# Designing an antibody Fv against a beta/gamma crystallin

The binder covers a patch of strands and loops on a beta/gamma crystallin from Burkholderiaceae, where aromatic rings lie among charged side chains. All structures and binding effects here are computed predictions, with no experiments behind them.

Target sequence: MIRRALAIIALALAQQAYAKPLAIPNDDSAADKAIAITTQYQLTHDNVECLQFDTFDKGTFYVVRVREIRPKACGGAPDVSPTLFFLKIRKSYGRTLMSADGDGSRYVLPKRVTKSD

Starting Fv: VH: DVQLQESGPSLVKPSQTLSLTCSVTGDSVTSQLWSWIRKFPGNRLEYMGYVDPDGATYYNPSLKSRISITRDTSKNQYYLDLNSVTTEDTATYYCANENLDYWGQGTLVTVSA VL: DIVLTQSPATLSVTPGNSVSLSCRASQSVGIFLHWYQQKSHESPRLLIKYGTTLQSGIPSRFSGSGSGTDFTLSINSVETEDFGMYFCQQDVSVPFTFGGGTKLEIK

A model of the two together, with the target as the first chain:
């Protein structure tokens, strides 16, 4: 009886703790997470200074569009800012998926981009 | 392929709660976002909200606190409850998947005294 | 809220001719603009995703163009089965919204 009562109280307290501040509460946090994931997994050969991160609030998650920017130091064609990929970032946990295709219709776990890409 | 089927009453009285069921086959109700959309007379579409894989919800602010979306994973169903309805809630109600590429057939709900 | 304005409200066309349907967003939606067809007593059918990507099973006479705020759905050589309602939809950010629709009808 005492063990079951303590377990019930512990479950109630755990449920209150999990009713929960968001790990990714705003656009700036979503951009920061996107930068971290992009660098951690080396999702591109571009330096972060040559990237732009556009955040979109989708309700329970963000989508972040990662684009190249082409100032002179970054190379590439001027006036072109191609989309490299999208990231889908869960607000509650920060779980992040990467677009598997160019249109963002399908998402997979991020995979490190190799040097020879 | 994913299939969705709406079910529920076709007539609801003002001030009551409109309650609909979406039965999902060919995919799990926990695999993606599952949406409710409605189409008013005059061809205006409104995105109402969704339930996500973790059971969290999004509701269109236009519906304020009148809307609730829930699910039952054991039945592979999700539900729409719309409280305190008026004649302006008369519409065809659709359930749909995350990408809005699979839709149910739609069910007309008339709110009338 | 992002308002999607479709024009014209009604478009009358003789089968075999080509048409273009317009969707203008009140603020940039990037590429997150999608096109649907809805015939009488049917559910909406996704035609074009992300402004330009033709969905599987949709005839190649349909195409989409545009980004940001101005989007166009084009139907080359309209067939009798194409008559019905056409809607644009944005999911760039919540609340997700639809355009008011364009009715495509026989001339």
């Amino acid at each position: 009886m005492i063990r079951r009562a303590l377990a019930i109280i512990a479950l109630a307290l755990a449920q209150q703790a999990y009713a929960k501040p968001l790990a990714i509460p705003n656009d700036d946090s979503a951009a920061d997470k996107a930068i971290a994931i992009t660098t951690q997994y080396q999702l591109t050969h571009d330096n972060v200074e040559c990237l732009q991160f556009d955040t979109f609030d989708k309700g329970t998650f963000y989508v972040v569009r990662v684009r190249e920017i082409r100032p002179k130091a970054c190379g590439g064609a001027p006036d072109v800012s191609p989309t490299l990929f999208f990231l889908k970032i869960r607000k509650s946990y920060g779980r992040t998926l990467m677009s598997a295709d160019g249109d963002g219709s399908r998402y997979v776990l991020p995979k490190r981009v190799t040097k020879s890409d | 392929d994913v299939q969705l089927q709406e079910s529920g009453p076709s007539l609801v009285k003002p001030s009551q709660t409109l309650s609909l069921t979406c039965s999902v086959t060919g995919d799990s109700v926990t695999s993606q976002l599952w949406s409710w959309i409605r189409k008013f007379p005059g061809n205006r579409l409104e995105y109402m909200g969704y339930v996500d894989p973790d059971g969290a919800t999004y509701y269109n602010p236009s519906l304020k606190s009148r809307i609730s979306i829930t699910r039952d994973t054991s039945k592979n169903q999700y539900y729409l409850d719309l409280n305190s309805v008026t004649t302006e809630d008369t519409a065809t109600y659709y359930c749909a998947n995350e990408n809005l590429d699979y839709w149910g057939q739609g069910t007309l709900v008339t709110v009338s005294a | 809220d992002i308002v999607l304005t479709q024009s014209p409200a009604t478009l009358s066309v003789t089968p075999g001719n080509s048409v273009s349907l317009s969707c203008r967003a009140s603020q940039s939606v990037g590429i997150f603009l999608h096109w649907y067809q809805q015939k009488s007593h049917e559910s909406p059918r996704l035609l074009i995703k992300y402004g330009t990507t033709l969905q599987s099973g949709i005839p190649s006479r349909f195409s989409g163009s545009g980004s940001g705020t101005d989007f166009t759905l084009s139907i080359n050589s309209v067939e009798t089965e194409d008559f019905g309602m056409y809607f644009c939809q944005q999911d760039v950010s919540v609340p997700f919204t639809f355009g008011g629709g364009t009715k495509l009808e026989i001339k």

HC and LC mark the binder's heavy and light chains, each numbered sequentially; residues without a prefix belong to the target. The starting HC meets T60, F61, K88 and R90, while the LC covers F56, F86 and the D103–S105 loop. Both reach the K58–G59 turn. Each design is compared with the parent sequence, the best one so far.

## 1. HC Y58A

HC Y58, in CDR-H2, only grazes G59. Replacing it with alanine is computed to be strongly unfavorable, and no reliable binding pose emerges. So light a contact does not explain the loss; the ring may support neighboring binder residues.

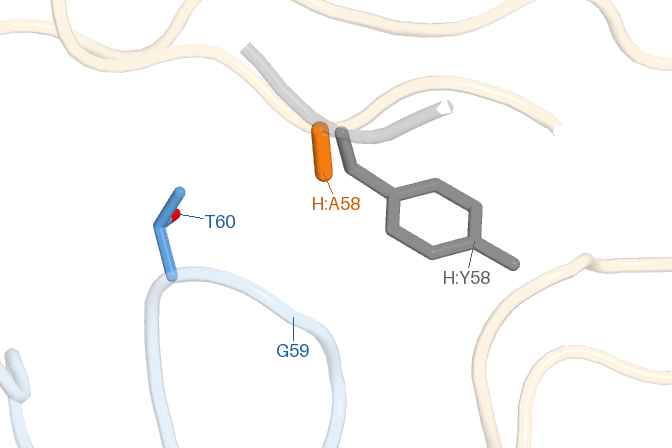
HC Y58A near G59 and T60, with the old side chain gray, the new one orange and target residues blue. Here and below, any dashes link polar atoms that lie close in one sampled model; a bond that most other predictions lack is treated as absent in the text.

## 2. HC D52N

HC D52, in CDR-H2, hydrogen-bonds to T60 and forms a salt bridge with R90. The change to asparagine is computed to be highly unfavorable, leaving the binder's placement uncertain. Asparagine has a similar shape but no charge, so pairing with R90 probably matters.

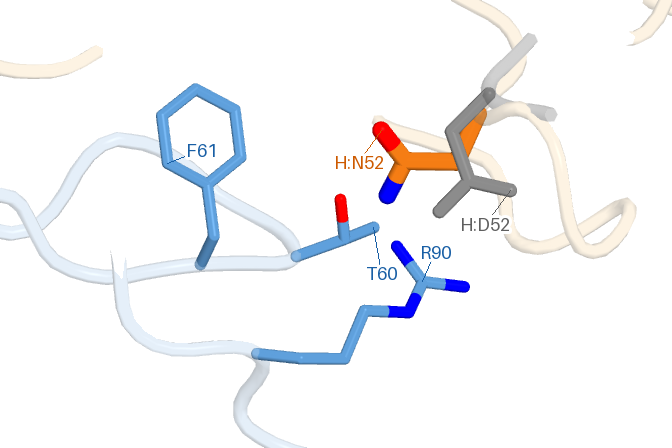
HC D52N, laid onto the earlier pose, with T60, F61 and R90.

## 3. LC V94D

In CDR-L3, LC V94 makes a backbone-to-backbone hydrogen bond with D57 and rests against K58 and G59. Aspartate here is computed to be very unfavorable, and no dependable complex is predicted. A carboxylate is probably costly to bury, especially near the acidic D57.

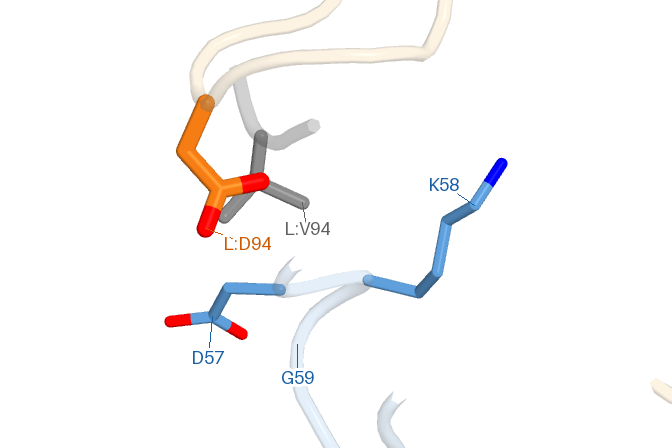
LC V94D, laid onto the earlier pose, with D57, K58 and G59.

## 4. LC G30S

LC G30, in CDR-L1, has no persistent contact with the target. Serine is computed to be favorable and enters the parent sequence. It lies against F56 and hydrogen-bonds to R65, suggesting that a small polar side chain suits this space between a ring and a charge.

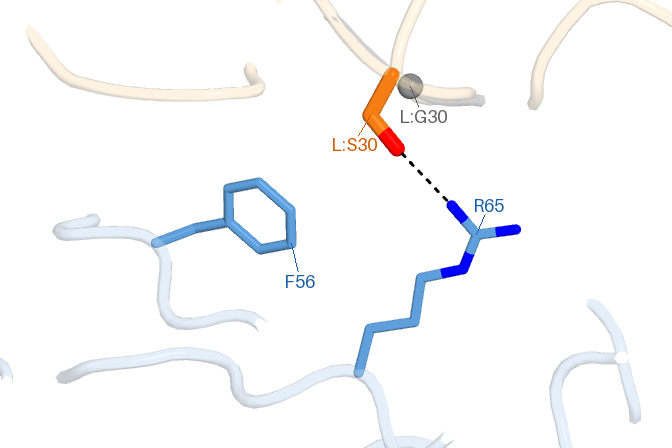
LC G30S with F56 and R65.

## 5. HC D54E

HC D54, in CDR-H2, lies against R90 and forms a salt bridge with it. Lengthening it to glutamate is computed to be neutral, so aspartate stays. Both contacts survive, and a hydrogen bond to Y93 appears. Either acid seems able to serve R90.

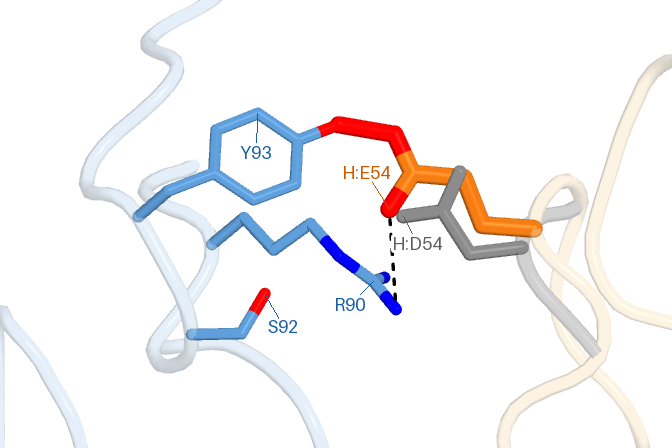
HC D54E with R90, S92 and Y93.

## 6. HC N99K

HC N99, in CDR-H3, touches S105 and hydrogen-bonds to its backbone. The lysine substitution is computed to be favorable and is carried forward.

The lysine holds no consistent target contact in this model. LC V94 gains packing against D57, but LC Y50 loses its hydrogen bond to the G104 backbone, and LC D91 its salt bridge with K58. These changes do not explain the gain; longer-range attraction to D103 is one possibility.

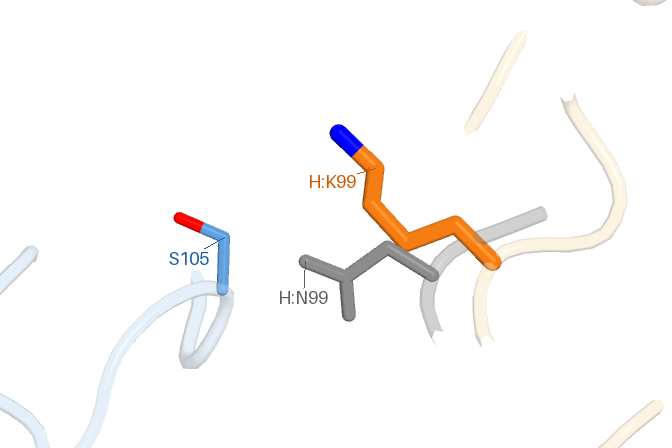
HC N99K with S105.

## 7. HC Y50F

HC Y50, in CDR-H2, sits against T60 and hydrogen-bonds to its side chain and to the backbone of K58 and T60. Removing the hydroxyl is computed to be strongly unfavorable. Phenylalanine still touches T60 but makes none of those bonds, so the hydroxyl appears to anchor this turn.

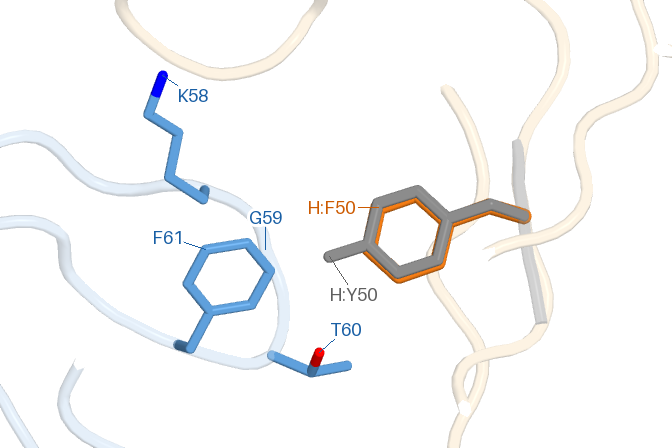
HC Y50F with K58, G59, T60 and F61.

## 8. LC V94A

LC V94 now contacts D57, K58 and G59, alongside its backbone bond to D57. Shortening it to alanine is computed to be unfavorable. The backbone bond persists and LC Y50 regains its bond to G104, but only K58 remains packed against the alanine. Together with the aspartate result, this suggests a need for nonpolar bulk.

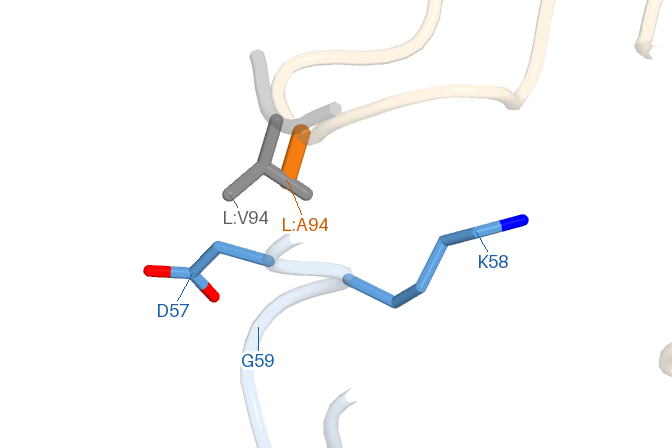
LC V94A with D57, K58 and G59.

## 9. LC V92I

LC V92, in CDR-L3, rests on F56. With isoleucine, predicted binding is essentially unchanged, and valine is retained. Isoleucine keeps the F56 contact and gains a hydrogen bond from its backbone to K58, while LC F32 loses contact with F56. These changes may cancel.

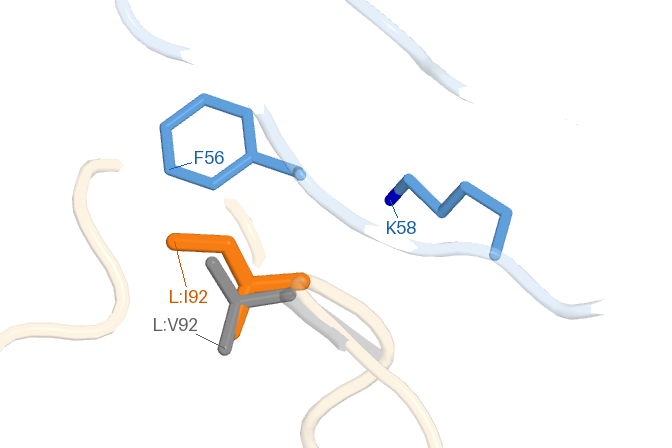
LC V92I with F56 and K58.

## 10. LC Y50H

LC Y50, in CDR-L2, leans against D103. Histidine is computed to be neutral and is not adopted. It touches D103 and G104 and hydrogen-bonds to the D103 backbone, while the LC D91 salt bridge with K58 returns. This loop apparently accepts either polar ring.

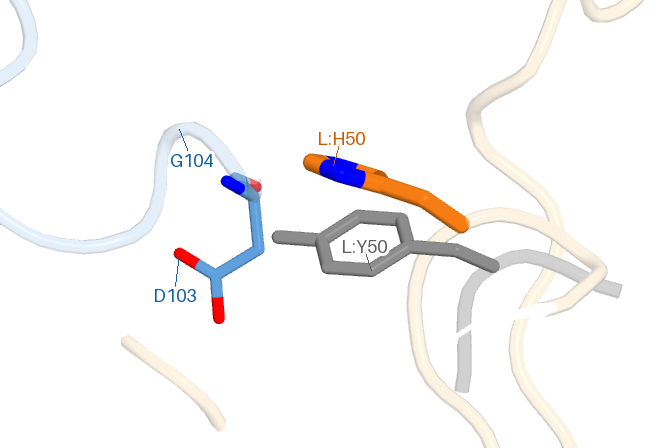
LC Y50H with D103 and G104.

## 11. LC F32W

LC F32, in CDR-L1, contacts both F56 and F86. Enlarging it to tryptophan makes little computed difference, so phenylalanine remains. Tryptophan meets the same rings, and the LC V92 backbone gains a hydrogen bond to K58. The smaller aromatic seems sufficient for this patch.

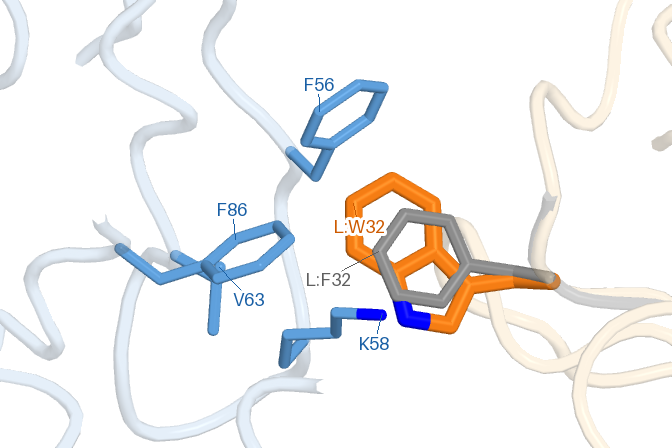
LC F32W with F56, K58, V63 and F86.

## 12. LC S30Y

In the parent sequence, LC S30 hydrogen-bonds to R65. A tyrosine is computed to be neutral, leaving serine in place. It trades that bond for one to T83 and lies against R65 and F86. Serine and tyrosine may simply engage this area equally well by different means.

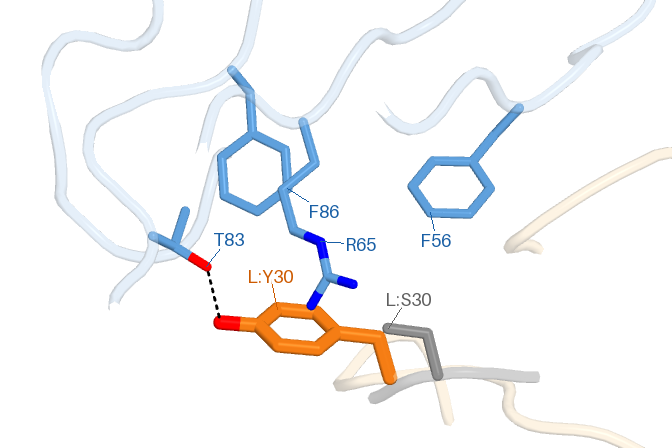
LC S30Y with F56, R65, T83 and F86.

## 13. HC L33D

HC L33, in CDR-H1, sits against F61. Introducing aspartate is computed to be unfavorable. The F61 contact disappears, and the new acid forms a salt bridge with R90 while HC D54 loses its own; HC A56 also comes to touch T60. The design probably sacrifices hydrophobic contact merely to give R90 a different partner.

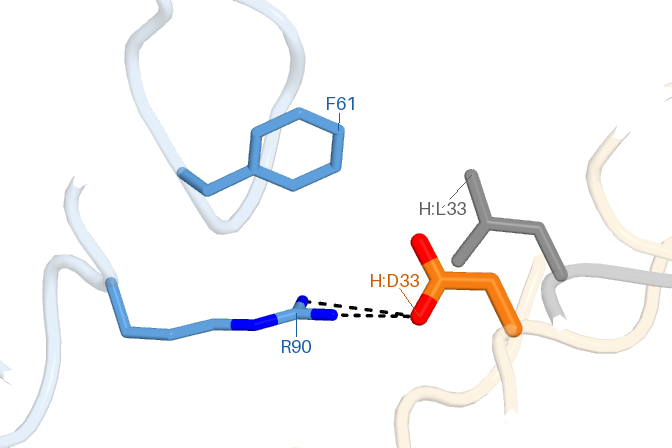
HC L33D with F61 and R90.

## 14. LC S93D

LC S93, in CDR-L3, just brushes D57. The aspartate substitution is computed to be unfavorable, although it makes a hydrogen bond to the D57 backbone. Repulsion between the two acids may outweigh that bond.

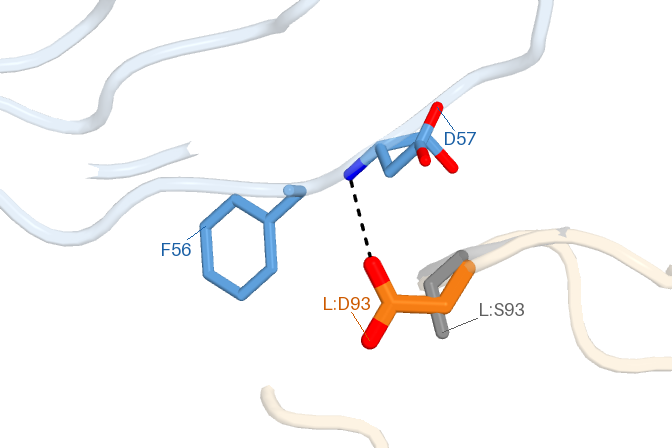
LC S93D with F56 and D57.

## 15. LC V92A

Here LC V92, which contacts F56, is trimmed to alanine. This is computed to be favorable and joins the parent sequence. Alanine still reaches F56, LC I31 gains contact with F86, and LC D91 recovers its salt bridge with K58. Since isoleucine offered no advantage, a smaller residue may let the neighboring loops settle better than either branched one does.

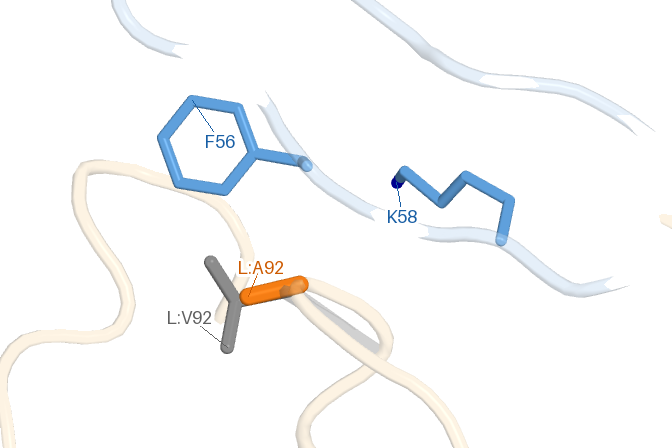
LC V92A with F56 and K58.

## What the target wants from a binder

The best design combines LC G30S, HC N99K and LC V92A. Its predicted binding is far better than that of the starting Fv, and its interface is modelled with moderate confidence. In this model, HC K99 does hydrogen-bond to the S105 backbone.

Final Fv: VH: DVQLQESGPSLVKPSQTLSLTCSVTGDSVTSQLWSWIRKFPGNRLEYMGYVDPDGATYYNPSLKSRISITRDTSKNQYYLDLNSVTTEDTATYYCANEKLDYWGQGTLVTVSA VL: DIVLTQSPATLSVTPGNSVSLSCRASQSVSIFLHWYQQKSHESPRLLIKYGTTLQSGIPSRFSGSGSGTDFTLSINSVETEDFGMYFCQQDASVPFTFGGGTKLEIK

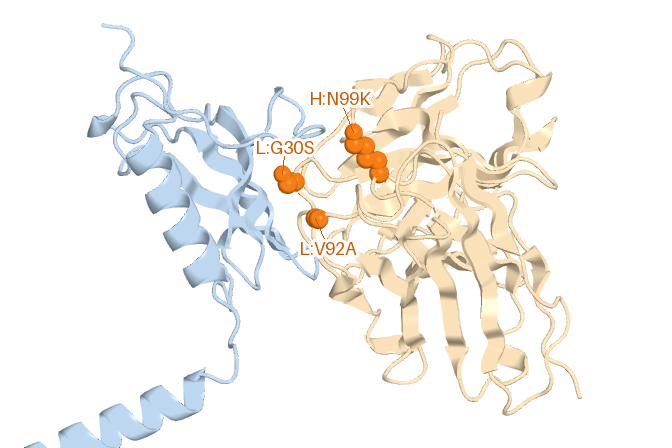
The final complex, with the target pale blue, the binder pale orange and side chains that differ from the start as orange spheres.

Around the D57–T60 turn, the predictions favor a tyrosine with its hydroxyl at HC 50, another tyrosine at HC 58 and the nonpolar bulk of valine at LC 94. They favor acids facing R90: aspartate at HC 52, and aspartate or glutamate at HC 54. HC E98 and LC D91 pair with K88 and K58, though neither was varied.

The target's aromatic rings are best served in these models by leucine at HC 33, an aromatic at LC 32 and a small alanine at LC 92. Serine or tyrosine at LC 30 suits R65, while lysine at HC 99 and a polar ring at LC 50 suit the D103–S105 loop.

The predictions argue against placing acids near D57 or F61, neutralizing HC D52, or trimming the side chains that hold the turn. An added contact alone does not ensure a computed gain.